# Antibody variants against an HPr domain-containing protein

The target is an HPr domain-containing protein from Eubacteriales: MITKKMFSTINEIQQIQRLASVCPEPVGIHSEDGSIIIDAKSYIGMYAIDFRRPVCIVTESKEFHEAIRDIGKTITD

The starting antibody Fv, with each chain numbered sequentially, is: VH: QVQLVQSGAEVKKPGASVKVSCKASGYDILDDAIHWVRQAPGQGLEWMGRIIPEYDLIKYAPRLQDRVTMTRDTSTSTVYMELSSLRSEDTAVYYCARQLNQDGLDYWGQGTTVTVSS VL: DVVMTQSPLSLPVTLGQPASISCKSSQSLLHSDGITTLHWFQQRPGQSPRRLIYKVSNRASGVPDRFSGSGSGTDFTLKISRVEAEDVGVYYCMQMYQWPFTFGQGTRLEIK

This is the structural model for those sequences.
Amino acid sequence: MITKKMFSTINEIQQIQRLASVCPEPVGIHSEDGSIIIDAKSYIGMYAIDFRRPVCIVTESKEFHEAIRDIGKTITD
Amino acid sequence: QVQLVQSGAEVKKPGASVKVSCKASGYDILDDAIHWVRQAPGQGLEWMGRIIPEYDLIKYAPRLQDRVTMTRDTSTSTVYMELSSLRSEDTAVYYCARQLNQDGLDYWGQGTTVTVSS
Amino acid sequence: DVVMTQSPLSLPVTLGQPASISCKSSQSLLHSDGITTLHWFQQRPGQSPRRLIYKVSNRASGVPDRFSGSGSGTDFTLKISRVEAEDVGVYYCMQMYQWPFTFGQGTRLEIK
């Protein structure tokens, strides 16, 4: 399952990390072009992605995708 | 220091409901997940569910989902577990426990004994 | 549901001797990120459970180094190198890999 997101604030990024840290399933964050893949549970890994561009949230967790519905903007095109 | 302090023991009749509180101190409850676990007399541990208080995000154990409700009051750093339609087999000690990251349940409340008797 | 099976369920041990508790899961607990959320808890008589080992092999703060955890996939072990009187209680493994989270049945450790 994949949700494309655009985040505006560091608080939104911190919310994603906190939610991921208690999610039992793996949670990945992929750069828009897919060249960078990080673990959303990794505090240090979050520095590897440029959040000024859209990112893809990749996880099998339906709960996680629902929880982040209102965090940042969902890109639907 | 991190503490989870639960409400006192309860005696209930079958068919009633019970609401157990779990108050966190020494940290902000918004930062973590809180789990509820029960233990019937002489028995093992049964996971009941989990709430993430900041997002009011709740997962119930399927066996209990029809009768359990978890809520929170972030202004008082308190979570609640309510179990309805009580039966004698619901007699147990009820624990709240904090989840820190992927590191399991690091702090446990003292337990709340709920006795269901006719 | 992931079923967690502990053995033995009752473990009488002579003071100072080693103890070993097995925990087996009905499916692998290894996620694609390499994390295994298998935890061990100790419950002394009349007390709340206490975290002992987290993520297979990590000792919780304040836990003596005579406790160790190991295993992978479906097979996990808790070891106590030299049992002391204060180790009496029930030991539980728990998986936090997949909903619903589940515990083993418990292993009651006693001094014989």

All structures and binding changes here are computed predictions, not measurements.

## Heavy-chain Q102I with light-chain S32R and F101W

Would you class these changes as raising, lowering or preserving affinity? They lower predicted affinity sharply.

In the starting design, our first baseline, heavy-chain Q102 in CDR-H3 hydrogen-bonds to the backbone of target S21 and C23 and rests against target K41. Light-chain S32 grazes target P26, and light-chain F101 lies against target P24. Isoleucine cannot make glutamine's side-chain hydrogen bonds, and both light-chain changes add bulk. The candidate cannot be placed reliably on the target, however, so the cause stays open.

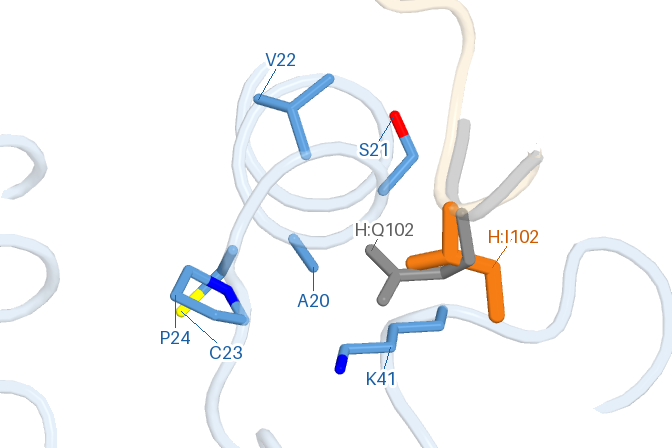
Heavy-chain Q102I is overlaid on the baseline pose near target S21, C23 and K41, with the old side chain gray, the new one orange and target residues blue. Each close-up shows one of several predicted models, with close polar atoms joined by dashes; only those that persist from model to model count as bonds in the text.

## Heavy-chain E54H with light-chain Y97W and W99Y

How do these changes alter the interaction? The modelled interaction is greatly diminished.

Heavy-chain E54 in CDR-H2 forms a salt bridge with target R18, which a mostly neutral histidine is unlikely to replace. In CDR-L3, light-chain Y97 skims target P24, while light-chain W99 presses against it. The missing negative charge is a plausible cause, but there is no dependable new pose to inspect.

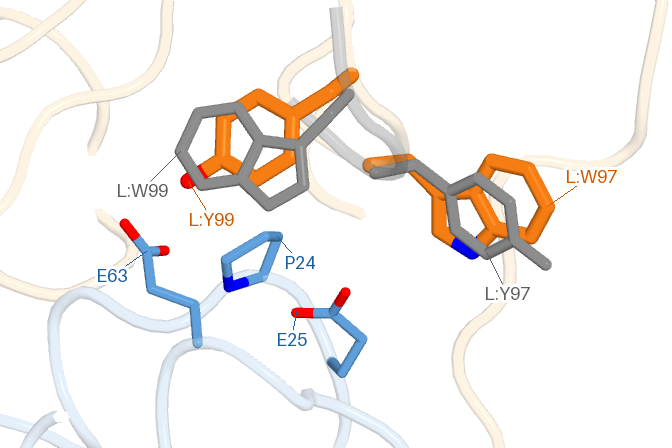
Light-chain W99Y and Y97W appear with target P24, E25 and E63.

## Heavy-chain R50D and Q102L

Does this pair impair binding? Yes, predicted binding is severely impaired.

Heavy-chain R50 in CDR-H2 makes a salt bridge with target E63, so aspartate would set one acid opposite another. Leucine at heavy-chain 102 also removes the amide that bonds to the target's backbone. Either could matter, and the candidate's placement is too uncertain to tell.

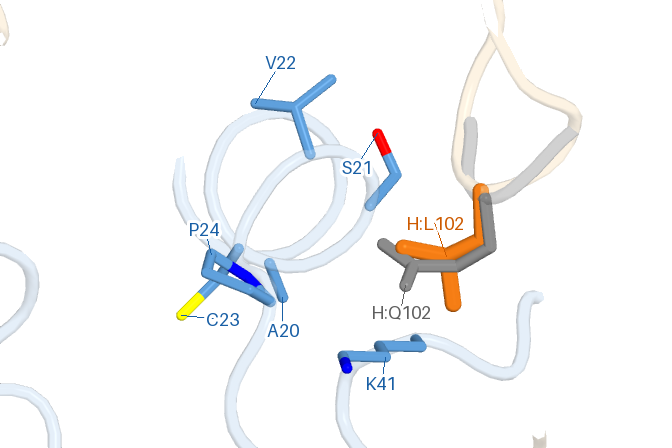
Heavy-chain Q102L is overlaid on the baseline pose beside target S21, C23 and K41.

## Heavy-chain E54Y with light-chain S32Y

Does binding rise with these two tyrosines? No, it is predicted to fall steeply.

Tyrosine at heavy-chain 54 offers target R18 no negative charge, and at light-chain 32 it puts a large ring where a small serine brushes target P26. No trustworthy pose emerges. Both candidates so far that replace heavy-chain E54 fare badly, which suggests that its salt bridge matters.

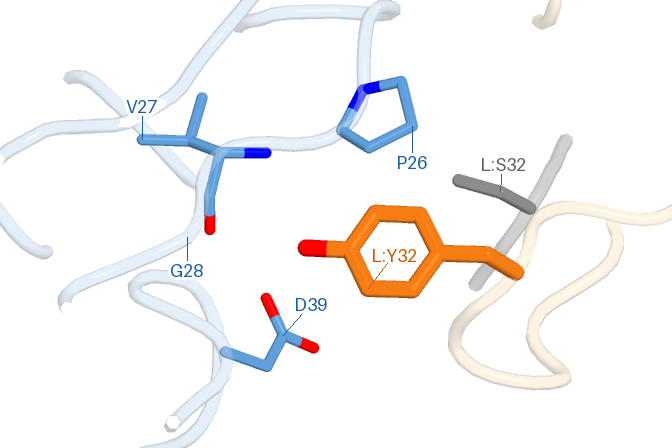
Light-chain S32Y appears with target P26, V27, G28 and D39.

## Heavy-chain R50K with light-chain F101Y

What do these changes do to affinity? Computed affinity decreases greatly.

Lysine keeps the positive charge facing target E63, but it is shorter than arginine and lacks its broad hydrogen-bonding tip. Tyrosine adds a hydroxyl to the ring beside target P24. Perhaps one of these sites needs an exact fit, though without a reliable pose we cannot say which.

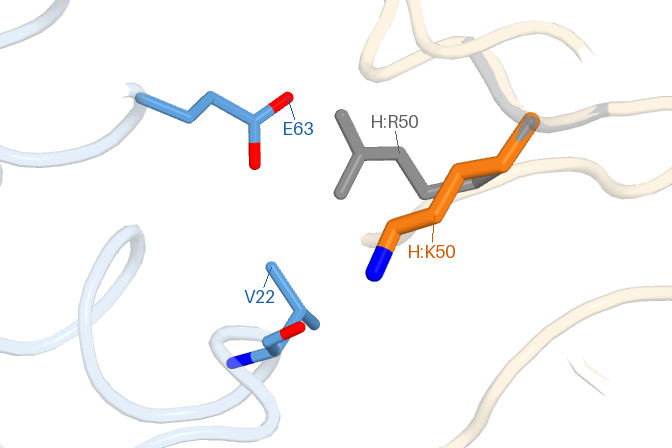
Heavy-chain R50K is overlaid on the baseline pose near target V22 and E63.

## Heavy-chain Q102P with light-chain Y97K and W99Y

If we make these changes, does binding suffer? No, predicted binding improves, and this candidate becomes the baseline.

Heavy-chain P102 gives up glutamine's hydrogen bonds and only skims target S21 and K41. Light-chain K97 remains at the fringe of target P24, and light-chain Y99 takes over tryptophan's contact with that proline, a good partner for aromatic rings. These contacts do not explain the gain, but they show that the glutamine's hydrogen bonds are dispensable in this combination.

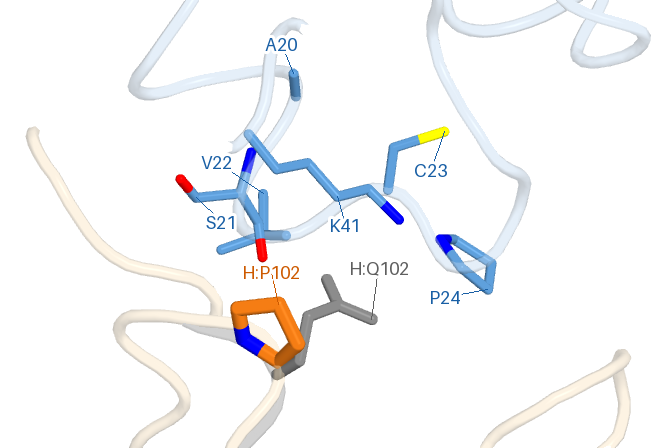
Heavy-chain Q102P appears with target S21, C23 and K41.

## Heavy-chain D31Q and P102T with light-chain F101L

Is this set favorable, unfavorable or neutral for affinity? It is predicted to be strongly unfavorable.

In the baseline, heavy-chain D31 in CDR-H1 leans on target R18 and forms a salt bridge with it. Glutamine removes that charge, threonine lifts proline's constraint on CDR-H3, and leucine takes an aromatic ring away from target P24. The candidate has no dependable placement, so we cannot separate these effects.

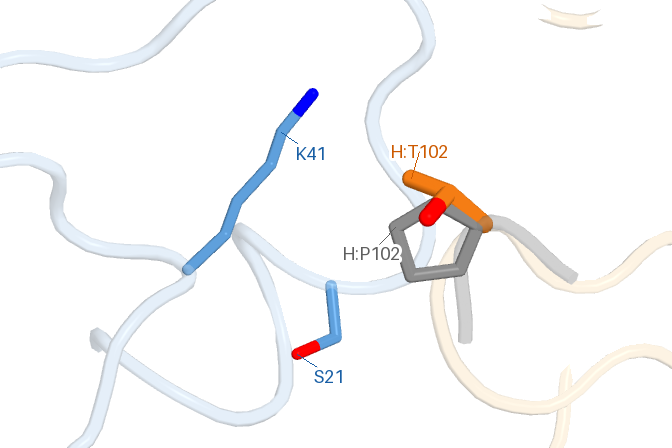
Heavy-chain P102T is overlaid on the baseline pose near target S21 and K41.

## Heavy-chain D31Q with light-chain K97Y

What happens to the interaction with this pair? The modelled interaction is enhanced, and both changes carry forward.

Heavy-chain Q31 loses the salt bridge and keeps only a glancing contact with target R18. The restored light-chain Y97, like the lysine, just reaches target P24. Elsewhere, heavy-chain Y55 gains a hydrogen bond to target Q15, which may contribute. Since heavy-chain D31Q is tolerated here, suspicion for the previous loss shifts toward heavy-chain P102T or light-chain F101L.

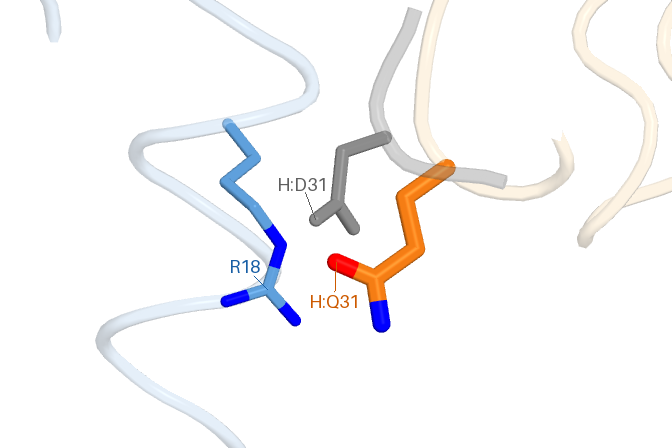
Heavy-chain D31Q appears with target R18.

## Heavy-chain Y55F

Does removing this hydroxyl impair binding? No, it improves predicted binding, and heavy-chain F55 joins the baseline.

The CDR-H2 tyrosine hydrogen-bonds to target Q15 and sits against target L19. Phenylalanine gives up that bond and nestles against target Q15, L19 and I71. This change stands alone, so it earns the credit. The likely reason is that a nonpolar ring suits the patch formed by leucine and isoleucine.

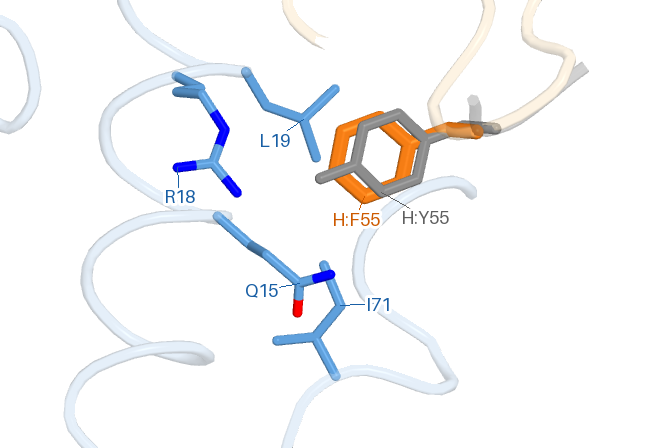
Heavy-chain Y55F appears with target Q15, R18, L19 and I71.

## Heavy-chain Q31I and E54K

Does binding go up after these changes? No, computed binding drops a long way.

Isoleucine at heavy-chain 31 lies against target R18, as glutamine does in this baseline. Heavy-chain K54 still contacts target Q15, but loses glutamate's hydrogen bond to it and the salt bridge with target R18. Charge reversal beside an arginine is the likelier culprit. A close approach of like charges, light-chain D33 and target D39, also disappears without rescuing the candidate.

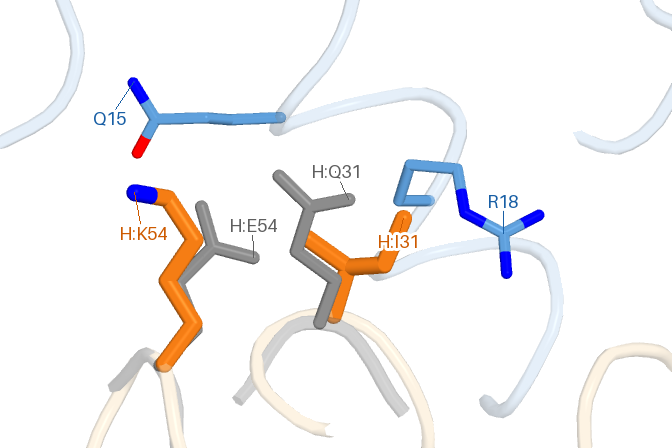
Heavy-chain E54K and Q31I appear with target Q15 and R18.

## Heavy-chain F55N with light-chain S32E

How does affinity respond to this pair? Predicted affinity decreases sharply.

Heavy-chain N55 keeps contact with target L19 but loses target Q15 and I71. Nearby, heavy-chain I52 gains contact with target L19, while heavy-chain L57 parts from target E63. Light-chain E32 meets target P26 more fully than serine does. A small polar side chain probably covers the hydrophobic patch poorly, although the added glutamate may share the blame.

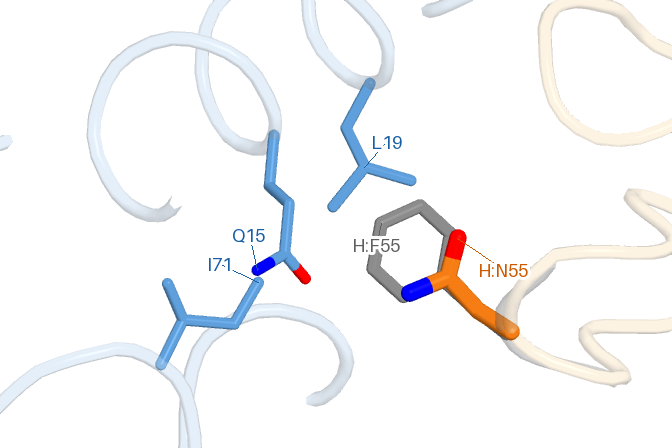
Heavy-chain F55N appears with target Q15, L19 and I71.

## Heavy-chain D32G and P102Q

Would binding suffer with these two changes? No, it is expected to improve, and both enter the baseline.

Where proline rests on target S21, the restored heavy-chain Q102 hydrogen-bonds to the backbone of target S21 and C23 and lies along target K41. Heavy-chain D32 has no stable target contact, whereas glycine grazes target V22. Heavy-chain Q31 and A33 lose their packing against target R18 and V22, respectively. The recovered hydrogen bonds may outweigh those losses, but glycine could also contribute.

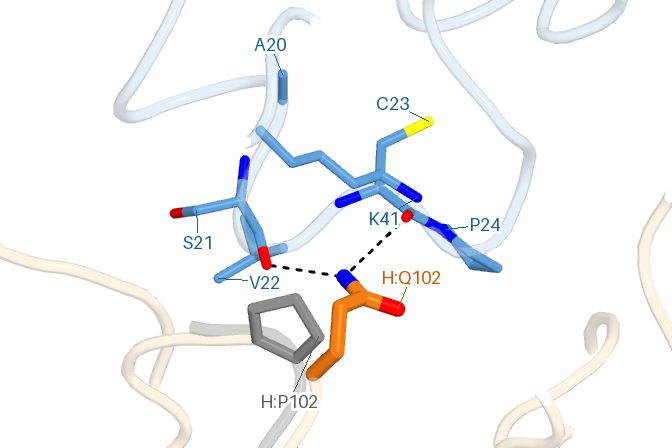
Heavy-chain P102Q appears with target S21, C23 and K41.

## Heavy-chain F55Y with light-chain Y97K

Do these changes enhance affinity, reduce it or leave it alone? They reduce predicted affinity, so the baseline stays.

Heavy-chain Y55 keeps contact with target L19 and I71 and hydrogen-bonds to the backbone of target Q15. Light-chain 97 stays marginal to target P24, but light-chain H31 loses its packing against that proline. The result agrees with the earlier preference for phenylalanine, though the lysine may also carry a cost.

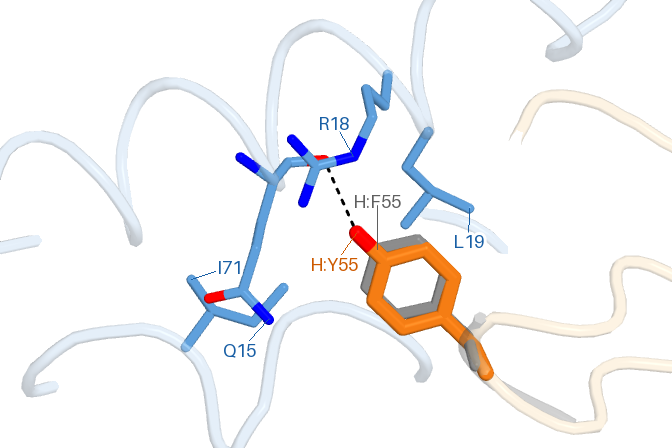
Heavy-chain F55Y appears with target Q15, R18, L19 and I71.

## Light-chain Y97F

How does removing this hydroxyl alter the interaction? It leaves the modelled interaction about the same, and the baseline keeps tyrosine.

Either ring only brushes target P24, so the hydroxyl seems to contribute little. Compare heavy-chain Y55F: the same chemical change has a different effect where the ring lies firmly against the target.

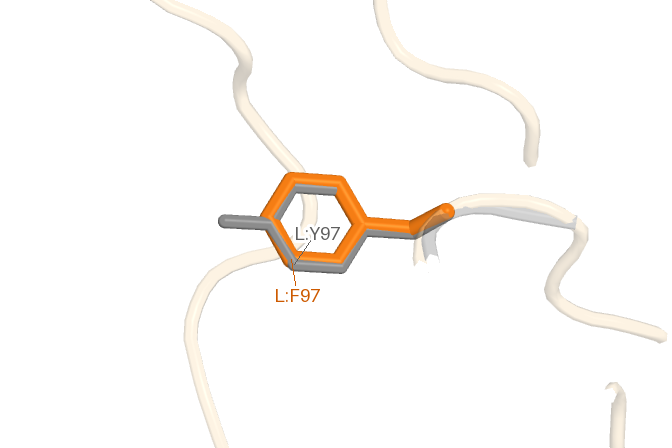
Light-chain Y97F appears with no target residue close enough to draw.

## Heavy-chain N101I with light-chain D33G

Is binding impaired by this pair? Yes, predicted binding weakens, and neither change is kept.

Heavy-chain N101 in CDR-H3 lightly contacts target S21 and V22, while isoleucine reaches only the serine. Light-chain D33 in CDR-L1 rests against target P26, and glycine makes no lasting contact. The lost packing or a more flexible loop could explain the decline, but neither change is tested alone.

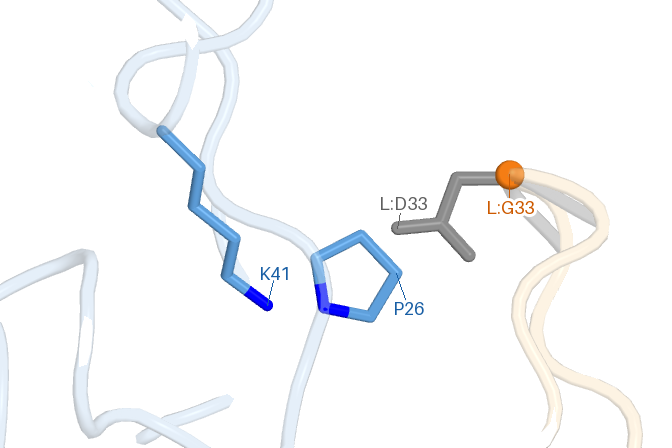
Light-chain D33G appears with target P26 and K41.

## What the predictions favor

The best design overall carries heavy-chain D31Q, D32G and Y55F with light-chain W99Y, and it is predicted to bind far better than the start.

Its sequence is: VH: QVQLVQSGAEVKKPGASVKVSCKASGYDILQGAIHWVRQAPGQGLEWMGRIIPEFDLIKYAPRLQDRVTMTRDTSTSTVYMELSSLRSEDTAVYYCARQLNQDGLDYWGQGTTVTVSS VL: DVVMTQSPLSLPVTLGQPASISCKSSQSLLHSDGITTLHWFQQRPGQSPRRLIYKVSNRASGVPDRFSGSGSGTDFTLKISRVEAEDVGVYYCMQMYQYPFTFGQGTRLEIK

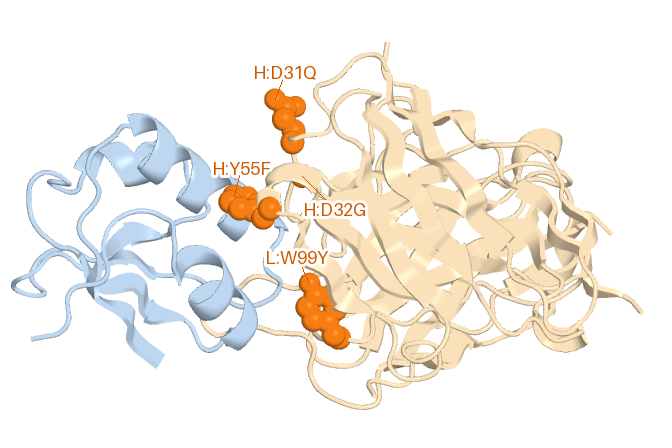
The whole final complex shows the target in pale blue and the binder in pale orange, with side chains that differ from the start as orange spheres.

So what does this target want from a binder? Along its helices, the predictions favor complementary charges: heavy-chain E54 opposite target R18, and heavy-chain R50 opposite target E63. They also favor a nonpolar ring at heavy-chain 55 against target Q15, L19 and I71, the only gain traced to a single change. Heavy-chain I52 and Q99 cover target V22, and heavy-chain L57 meets target E63 and A67, though no candidate varies them.

Around target S21 to P26, the favored design uses heavy-chain Q102 and light-chain H31 to hydrogen-bond to the target's backbone, while the backbone of heavy-chain L100 bonds to target S21. Aromatic light-chain Y99 and F101 lie against target P24, and light-chain D33 meets target P26.

The predictions argue against replacing either charged anchor, putting a small polar residue at heavy-chain 55, or using isoleucine, leucine or threonine at heavy-chain 102. Enlarging light-chain S32, replacing light-chain F101 and trimming light-chain D33 to glycine also accompany losses. All these cautions come from combined changes, so each remains an inference.